# Substitutions in an antibody Fv against an Acetobacteraceae monooxygenase

The starting design is an antibody Fv that sits across a helical stretch of an Acetobacteraceae monooxygenase and reaches the neighbouring loop and strand. All the structures and binding outcomes here come from computational prediction rather than measurement.

Target: MADGPVVIFVDFANHDFSAERTEALKPMAEEIGRAPGFLWKIWTEDRQAGRAGGVYLFSSRALAETYVEAHRLRLAKRGVHEMVAEYRSINATLSAINHAPVGQLPSGQ

Starting design: VH: EVQLQQSGAELVKPGASVKLSCTASGFSRSDPYTHWVKQRPEQGLEWIGRIDTNDGYTKYDPKFQGKATITADTSSNSAYLQLSSLTSEDTAVYYCSRRYNVAALAYWGQGTLVTVSA VL: DIQMTQSPSSLSASLGGKVTITCKASQDIKFFLAWYQHKPGKGPRLLIHYADLLAPGIPSRFSGSGSGRDYSFSISNLEPEDIATYYCLQLGPNYTFGGGTKLEIK

Computed backbone of the complex, before any changes:
Amino acid sequence: MADGPVVIFVDFANHDFSAERTEALKPMAEEIGRAPGFLWKIWTEDRQAGRAGGVYLFSSRALAETYVEAHRLRLAKRGVHEMVAEYRSINATLSAINHAPVGQLPSGQ
Amino acid sequence: EVQLQQSGAELVKPGASVKLSCTASGFSRSDPYTHWVKQRPEQGLEWIGRIDTNDGYTKYDPKFQGKATITADTSSNSAYLQLSSLTSEDTAVYYCSRRYNVAALAYWGQGTLVTVSA
Amino acid sequence: DIQMTQSPSSLSASLGGKVTITCKASQDIKFFLAWYQHKPGKGPRLLIHYADLLAPGIPSRFSGSGSGRDYSFSISNLEPEDIATYYCLQLGPNYTFGGGTKLEIK
């Protein structure tokens, strides 16, 4: 029913915030951009807490869930087992007032 | 200590409804989903569905559409399974489960026996 | 709608031996599979996740393998506490259990 655009918040343990790490992550950023339903990502860091992650916009909850689980698998295979993921629907009326980059939203719902 | 505490056993009549509870404690905010699983003594395990306990977003196995309703109360860290129009086929142990850091269901409640008997 | 076919439905083995259980999915599930041990009166116990990763605290005599549609689970050096029913679980977005394998030890 409410399968319109969704914001996700992801974070996980990370202790390397070097410029070299950023360069190494560029291929992953390109691959993430090809995920079905992907619209955009803001890459986030918390150096004091040793966390990295992102805020993403996906075109639907189902596609976001598919991405999140694939990402969780990739992290688990690399030994990163503490990935947090939270989903939020969008208040389209308020977001439009602030010109948020939320893409096309489902009409009237 | 990570814990899922389920409500007690239920003895109910055919045609009635029952609502089971599952309360989480000791969990971090790593994964919002609580899952429900049915186990009949001679059958096996069946996934019923799940709920995001933060916003109530649900997904069900099609076999349980119309039979099961999953709800949540974020203020009490609880999820609920309501079973409607009970028949003998609904006699089972019902488990709640949560993931922790992985897609697999890692934490399980102790189970709630529901017995449907005239 | 994914179907999971688990084989065999039951088996019997000797202490110290090895057993292997298989699950076949109706389509490619790309390592999204877990293995569980279930004993009466207790909730299921996670043994293996993502097809081949041991869950925390699980001894290495338990193992998993496979890819695509075909997955295997093995227990070596069988111990009396391994008497249980074992299930595979296809991991999301809709979760599907295999039919289970009842293990007896002589």
């Amino acid at each position: 029913m409410a399968d319109g655009p969704v914001v996700i918040f992801v974070d996980f343990a990370n202790h390397d915030f070097s410029a070299e790490r950023t360069e190494a992550l560029k291929p992953m950023a390109e691959e993430i951009g090809r995920a079905p339903g992907f619209l955009w990502k803001i890459w986030t860091e918390d150096r004091q807490a040793g966390r990295a992650g992102g805020v993403y916009l996906f075109s639907s909850r189902a596609l976001a869930e598919t991405y999140v689980e694939a990402h969780r698998l990739r992290l688990a295979k690399r030994g990163v087992h503490e990935m947090v993921a939270e989903y939020r629907s969008i208040n389209a009326t308020l977001s439009a007032i602030n010109h948020a980059p939320v893409g096309q939203l489902p009409s009237g719902q | 200590e990570v814990q899922l505490q389920q409500s007690g056993a239920e003895l109910v009549k055919p045609g009635a409804s029952v609502k089971l509870s599952c309360t989480a404690s000791g969990f971090s905010r790593s994964d919002p989903y609580t899952h429900w699983v049915k186990q009949r003594p001679e059958q096996g395990l069946e996934w019923i569905g799940r709920i995001d306990t933060n916003d109530g977003y649900t997904k069900y196995d099609p076999k349980f559409q119309g039979k099961a309703t999953i709800t949540a109360d974020t203020s009490s860290n609880s999820a609920y399974l309501q079973l409607s129009s009970l028949t003998s086929e609904d006699t089972a142990v019902y488990y709640c489960s949560r993931r922790y850091n992985v897609a697999a269901l890692a934490y399980w409640g102790q189970g709630t026996l529901v017995t449907v008997s005239a | 709608d994914i179907q999971m076919t688990q084989s065999p439905s039951s088996l019997s083995a000797s202490l110290g031996g090895k057993v292997t259980i298989t699950c076949k999915a109706s389509q490619d599930i790309k390592f999204f599979l877990a293995w569980y041990q279930h004993k009466p009166g207790k909730g299921p116990r996670l043994l293996i996740h993502y097809a081949d990763l041991l869950a925390p605290g699980i001894p290495s005599r338990f193992s998993g393998s496979g890819s695509g549609r075909d997955y295997s689970f093995s227990i070596s050096n069988l111990e009396p506490e391994d008497i249980a029913t074992y299930y595979c679980l296809q991991l999301g977005p809709n979760y599907t259990f295999g039919g289970g394998t009842k293990l007896e030890i002589k």

Numbering is sequential along each chain. Binder residues carry VH or VL, and all other numbered residues belong to the target.

VH supplies mostly polar contacts. VH Asp52 and VH Asp55 pair with Arg61, VH Arg50 with Glu65, VH Arg99 with Glu69, VH Asp31 with Arg72, and VH Arg29 with Glu86. VL covers the hydrophobic Leu73 and Ala76, while VL Asp52 pairs with Lys77. Each variant is built on the template, meaning the best design so far.

## Proline in place of VH Ser30, aspartate in place of VL Tyr50

VH Ser30 grazes Val84 and Ala85, while VL Tyr50 lies against Leu73 and Ala76 and has a backbone hydrogen bond to Lys77. If we introduce both substitutions, what we see is looser predicted binding. No reliable pose emerges. Putting a charge against a hydrophobic patch is a plausible cost, though the proline may contribute.

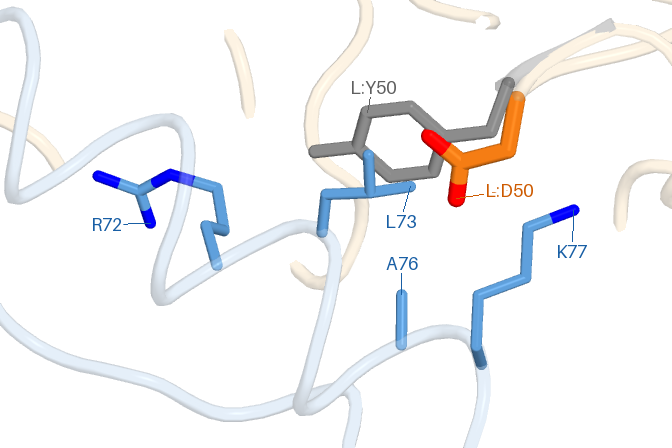
Aspartate in place of VL Tyr50, overlaid on the earlier pose near Leu73 and Ala76, with the old side chain gray, the new orange and target residues blue. In every panel, a dashed line is a polar contact in that particular model; a bond that most other predictions lack is treated as absent in the text.

## Tryptophan in place of VH Asn101

VH Asn101 rests against His81 and Glu82. For this substitution, predicted binding to the target is higher, and the variant becomes the template. Tryptophan keeps both contacts and adds a backbone hydrogen bond to Arg72, so its broad ring may seat CDR-H3 better between helix and loop.

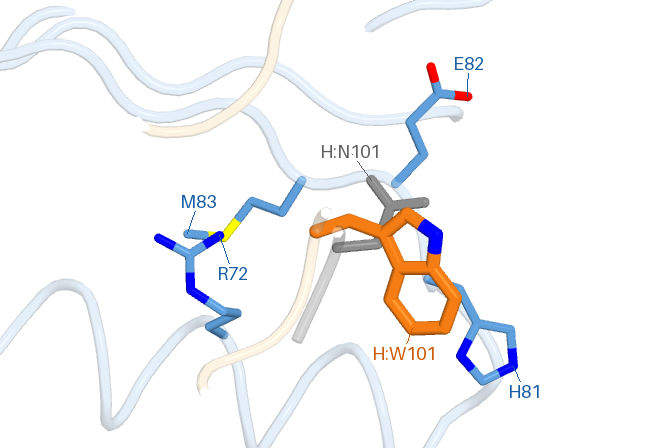
Tryptophan in place of VH Asn101, with Arg72, His81, Glu82 and Met83.

## Tryptophan in place of VH Tyr57, isoleucine in place of VH Ala103, leucine in place of VL Phe32

VH Tyr57 contacts Met1 and Arg61, VH Ala103 brushes Glu69 and Arg72, and VL Phe32 covers Glu69 and Leu73. Against the target, this form is predicted to perform far worse than the template. Its placement is uncertain, and no single substitution can be blamed.

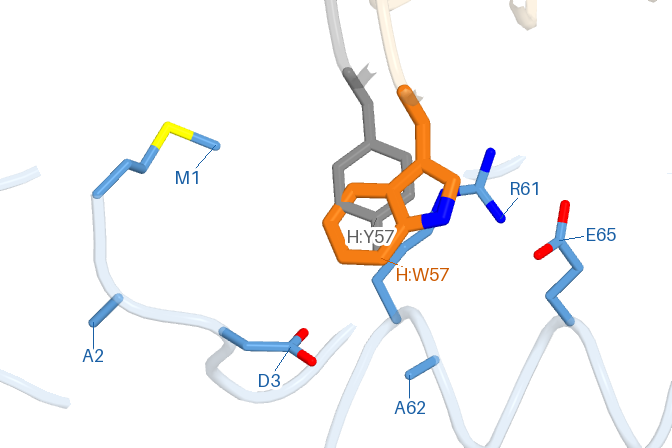
Tryptophan in place of VH Tyr57, near Met1, Arg61 and Glu65.

## Valine in place of VH Thr34, aspartate in place of VH Val102

VH Thr34 has no consistent target contact, and VH Val102 only just reaches Arg72. The change seems to hurt predicted binding. Without a dependable pose, contacts cannot explain why.

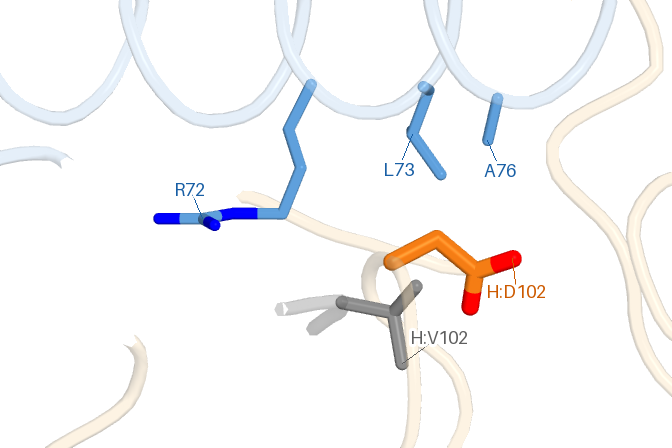
Aspartate in place of VH Val102, near Arg72, Leu73 and Ala76.

## Glutamine in place of VL Phe31

VL Phe31 makes glancing contact with Leu73. Glutamine, compared with the template, is predicted to enhance affinity and is carried forward. Its amide hydrogen-bonds to Lys77, and VH Tyr57 gains contact with Ala2. A polar group probably suits this spot beside a lysine better than an underused ring.

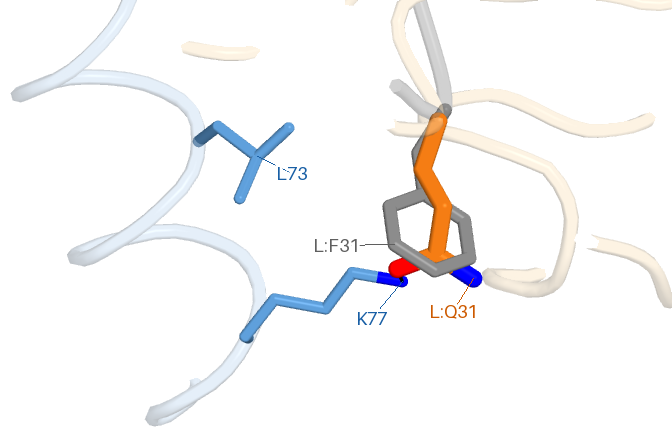
Glutamine in place of VL Phe31, with Leu73 and Lys77.

## Phenylalanine in place of VH Val102

In the current template, VH Val102 nestles among Arg72, Ala76, His81 and Met83, with a main-chain hydrogen bond to the His81 backbone. Phenylalanine versus the template: far weaker predicted binding. No convincing pose is found, possibly because the ring is too large for this niche.

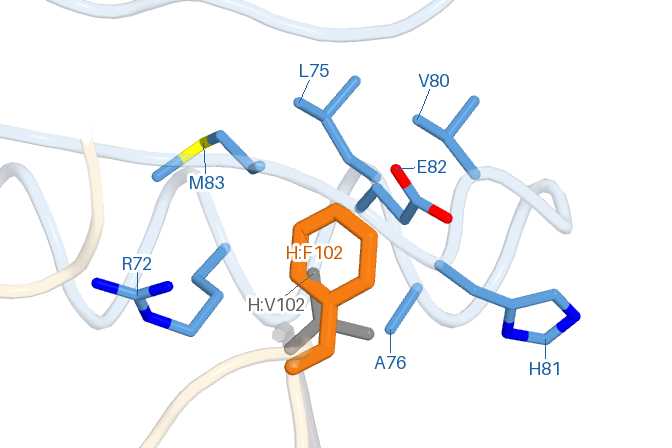
Phenylalanine in place of VH Val102, among Arg72, Ala76, His81 and Met83.

## Leucine in place of VH Arg99, threonine in place of VL Tyr50

VH Arg99 pairs with Glu69 while lying against the like-charged Arg72. VL Tyr50 contacts Arg72, Leu73, Ala76 and Lys77. If we introduce both substitutions, we see much looser predicted binding. The pose is unresolved, but losing a salt bridge and an aromatic surface likely outweighs any relief of repulsion.

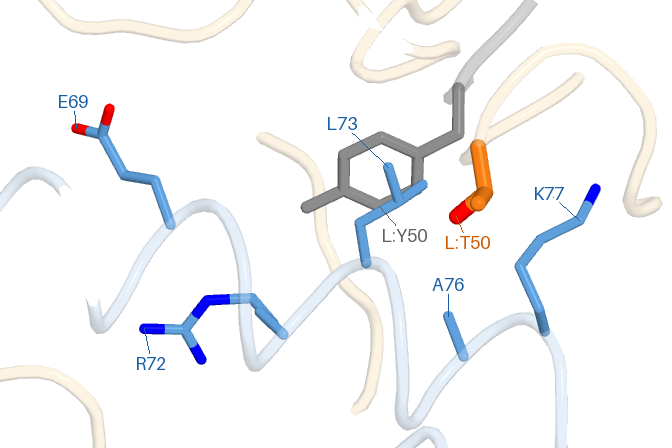
Threonine in place of VL Tyr50, near Arg72, Leu73, Ala76 and Lys77.

## Glutamate in place of VH Asp52

VH Asp52 forms a salt bridge with Arg61. For glutamate, predicted binding is far lower, with no trustworthy pose. The charge is unchanged, which suggests that one extra methylene is enough to upset the local geometry.

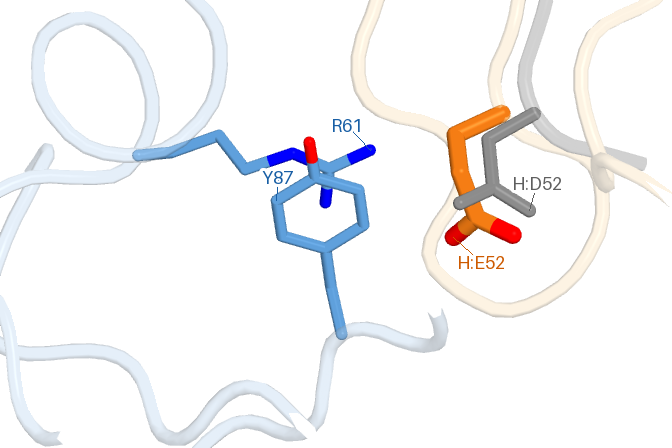
Glutamate in place of VH Asp52, with Arg61 and Tyr87.

## Phenylalanine in place of VH Val102, glycine in place of VL Leu91

VH Val102 occupies its niche beside His81, while VL Leu91 has no lasting target contact. This form is predicted to perform far worse than the template and cannot be placed reliably. Phenylalanine alone already does similar damage, so the effect of glycine is unclear.

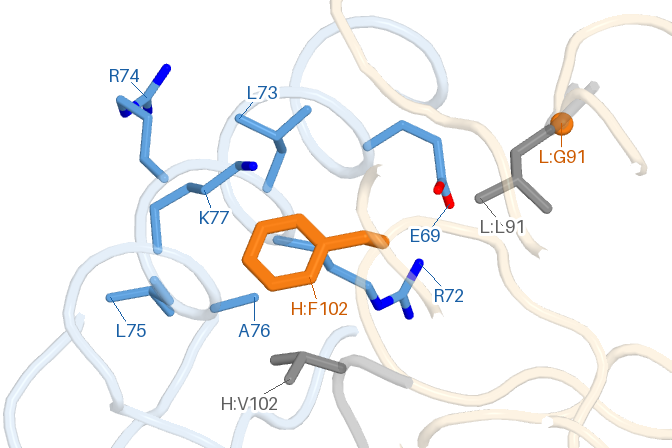
Phenylalanine in place of VH Val102 and glycine in place of VL Leu91, overlaid on the earlier pose near Glu69, Arg72 and Ala76.

## Lysine in place of VH Arg29, serine in place of VL Asp52

VH Arg29 only skims Val84 and Glu86 in this template, whereas VL Asp52 pairs with Lys77. The change seems to hurt predicted binding badly, leaving no clear pose. Removing the charged partner of Lys77 is the likelier cause, although neither substitution is tested alone.

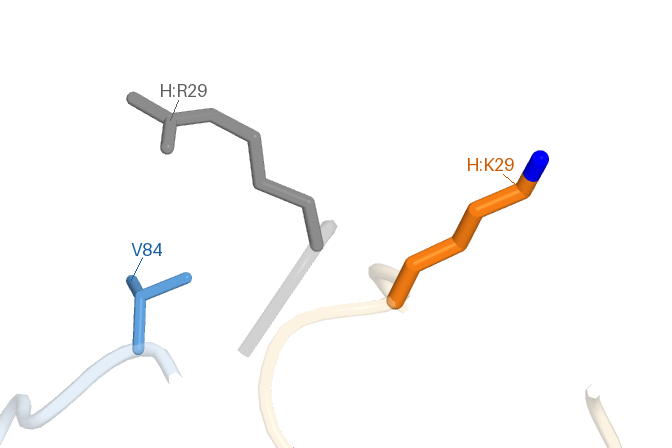
Lysine in place of VH Arg29, beside Val84.

## Tryptophan in place of VH Tyr57, aspartate in place of VH Val102, isoleucine in place of VH Ala103

VH Tyr57 touches Ala2 and Arg61, VH Val102 sits beside Ala76 and His81, and VH Ala103 has no regular contact. The combination is predicted to enhance affinity over the template, and all three substitutions are kept.

VH Trp57 spreads across Met1, Ala2, Asp3 and Arg61 and hydrogen-bonds to Glu65. VH Asp102 gives up Arg72 and Met83 but retains Ala76 and His81, adding a hydrogen bond to His81 alongside the backbone one. VH Ile103 makes no steady contact. Wider packing and the added bonds may explain the gain. Each substitution also appears in an earlier losing variant, so context seems to matter.

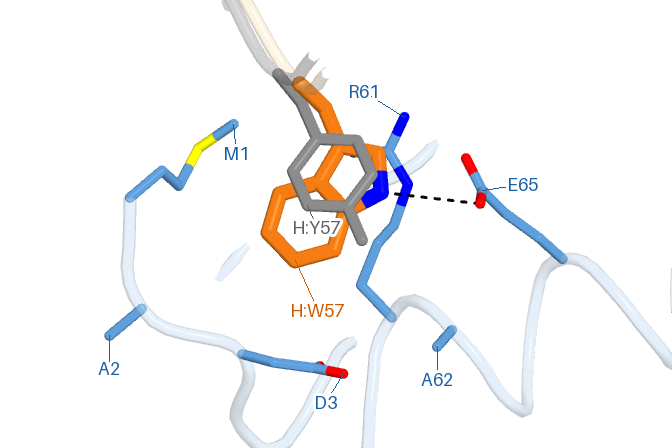
Tryptophan in place of VH Tyr57, with Met1, Ala2, Asp3, Arg61 and Glu65.

## Serine in place of VH Tyr33, asparagine in place of VL Tyr50, isoleucine in place of VL Leu53

VH Tyr33 hydrogen-bonds to Arg61 and Glu65, VL Tyr50 lies along the helix, and VL Leu53 covers Ala76 and Lys77. This variant versus the template: far weaker predicted binding. No pose is secure, and the short replacements for both tyrosines probably cannot reach the old partners.

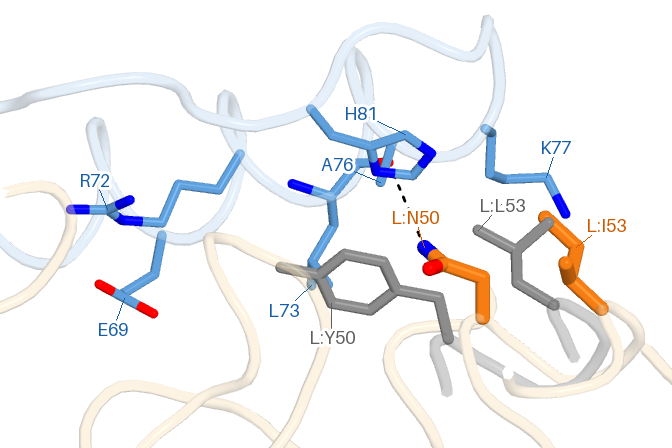
Asparagine in place of VL Tyr50 and isoleucine in place of VL Leu53, near Leu73, Ala76 and Lys77.

## Asparagine in place of VH Ala104, leucine in place of VL Phe32

VH Ala104 lacks a stable contact, while VL Phe32 rests on Glu69, Ala70 and Leu73. If we introduce both substitutions, we see tighter predicted binding, and this becomes the template.

VH Asn104 hydrogen-bonds to Glu69, and VL Leu32 keeps only Leu73. VL Tyr50 now packs against Glu69 and hydrogen-bonds to it, while VH Trp101 loses His81. The Glu69 carboxylate plausibly prefers these polar partners to a phenyl ring, but the credit belongs to the pair.

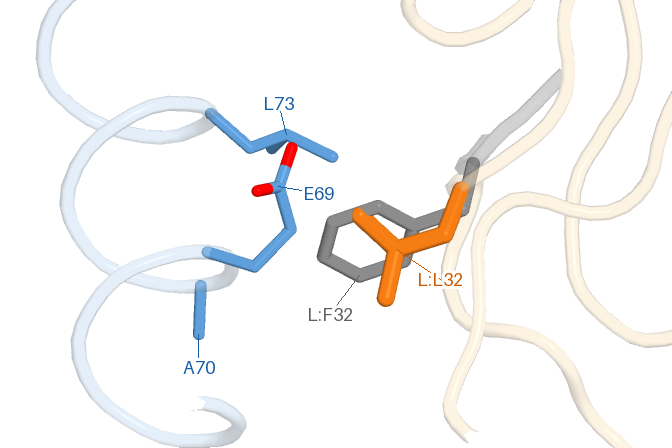
Leucine in place of VL Phe32, with Glu69, Ala70 and Leu73.

## Serine in place of VH Leu105

VH Leu105 makes no persistent target contact. For serine, predicted binding is lower. Serine makes none either, yet VH Arg29 trades its Glu86 salt bridge for proximity to the like-charged Arg51, and VH Asp102 loses packing and a hydrogen bond with His81. VH Ile103 gains a backbone bond to His81, and VH Tyr33 packs against Glu65. The leucine may therefore support the shape of CDR-H3 indirectly.

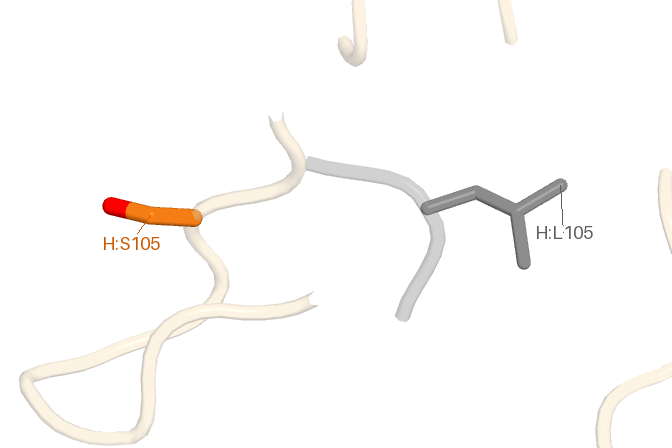
Serine in place of VH Leu105, with the old binder overlaid on the new pose and no target residue close enough to draw.

## Asparagine in place of VH Asp52, isoleucine in place of VH Gly56, alanine in place of VL Leu53

VH Asp52 pairs with Arg61, VH Gly56 grazes Met1, and VL Leu53 covers Ala76 and Lys77. This form is predicted to perform far worse than the template.

Asparagine merely brushes Arg61 and Tyr87, and the other two positions lose contact. VH Asp102 gains Arg72, but the Glu86 salt bridge disappears, as do the hydrogen bonds from VH Asn104 and VL Tyr50 to Glu69. Losing charge pairing and packing together probably loosens the wider interface.

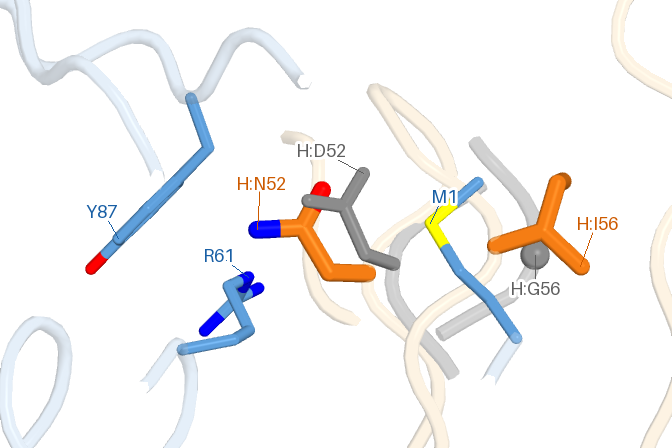
Asparagine in place of VH Asp52 and isoleucine in place of VH Gly56, with Met1, Arg61 and Tyr87.

## Tyrosine in place of VL Leu53, histidine in place of VL Leu91

VL Leu53 lies on Ala76 and Lys77, and VL Leu91 now just reaches Glu69. The change seems to hurt predicted binding. Tyrosine hydrogen-bonds to the Ala76 backbone and contacts His81, while histidine finds no steady partner. VL Tyr50 loses Glu69 and VH Arg29 loses its Glu86 salt bridge, which likely outweighs those gains.

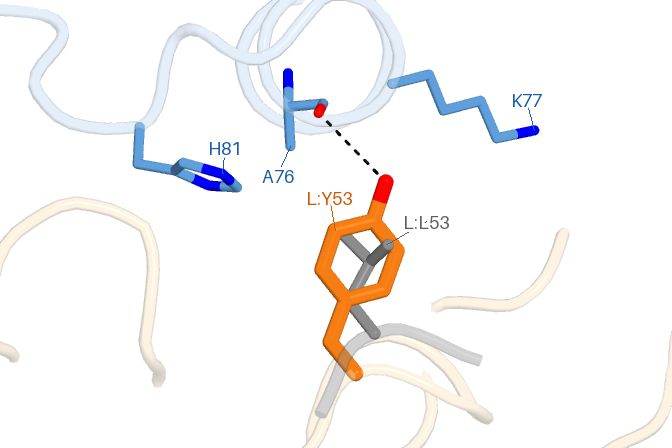
Tyrosine in place of VL Leu53, with Ala76, Lys77 and His81.

## Arginine in place of VL Tyr50

VL Tyr50 spans Glu69, Arg72, Leu73, Ala76 and Lys77. Arginine, compared with the template, is predicted to reduce affinity sharply. No credible pose results. It presumably sacrifices the ring's packing while bringing positive charge near Arg72 and Lys77.

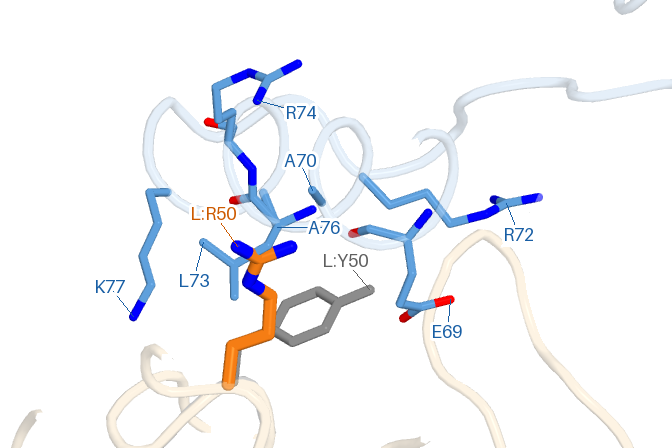
Arginine in place of VL Tyr50, overlaid on the earlier pose near Glu69, Arg72, Leu73 and Lys77.

## The final design and what the target wants

The best design carries VH Trp57, VH Trp101, VH Asp102, VH Ile103, VH Asn104, VL Gln31 and VL Leu32. It is predicted to bind far better than the start, with moderate confidence in its modelled interface.

Final design: VH: EVQLQQSGAELVKPGASVKLSCTASGFSRSDPYTHWVKQRPEQGLEWIGRIDTNDGWTKYDPKFQGKATITADTSSNSAYLQLSSLTSEDTAVYYCSRRYWDINLAYWGQGTLVTVSA VL: DIQMTQSPSSLSASLGGKVTITCKASQDIKQLLAWYQHKPGKGPRLLIHYADLLAPGIPSRFSGSGSGRDYSFSISNLEPEDIATYYCLQLGPNYTFGGGTKLEIK

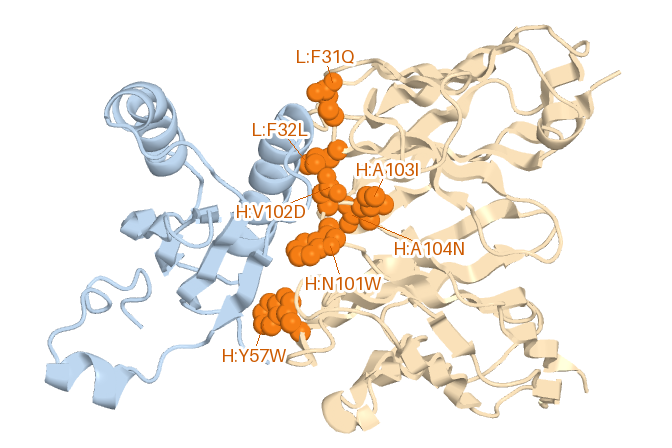
The final complex, with the target pale blue, the binder pale orange and side chains that differ from the start as orange spheres.

The predictions favor matched charges: VH Asp52 and VH Asp55 for Arg61, VL Asp52 for Lys77, and VH Arg50, VH Arg99 and VH Arg29 for Glu65, Glu69 and Glu86 respectively. They also favor hydrogen-bond donors around the helix's glutamates, with VH Tyr33 at Glu65 and both VH Asn104 and VL Tyr50 at Glu69.

For packing, they favor tryptophans at VH 57 and VH 101, against the target's N-terminus and the stretch from Glu82 to Val84. Tyrosine at VL 50 and leucines at VL 32 and VL 53 cover the Leu73 and Ala76 patch, with polar glutamine at VL 31 alongside. VH 102 does best with a compact side chain beside His81.

They disfavor replacing VL Tyr50, lengthening or neutralizing VH Asp52, putting a bulky ring at VH 102, and trading VH Leu105 for a small polar residue, even though that leucine makes no steady contact with the target.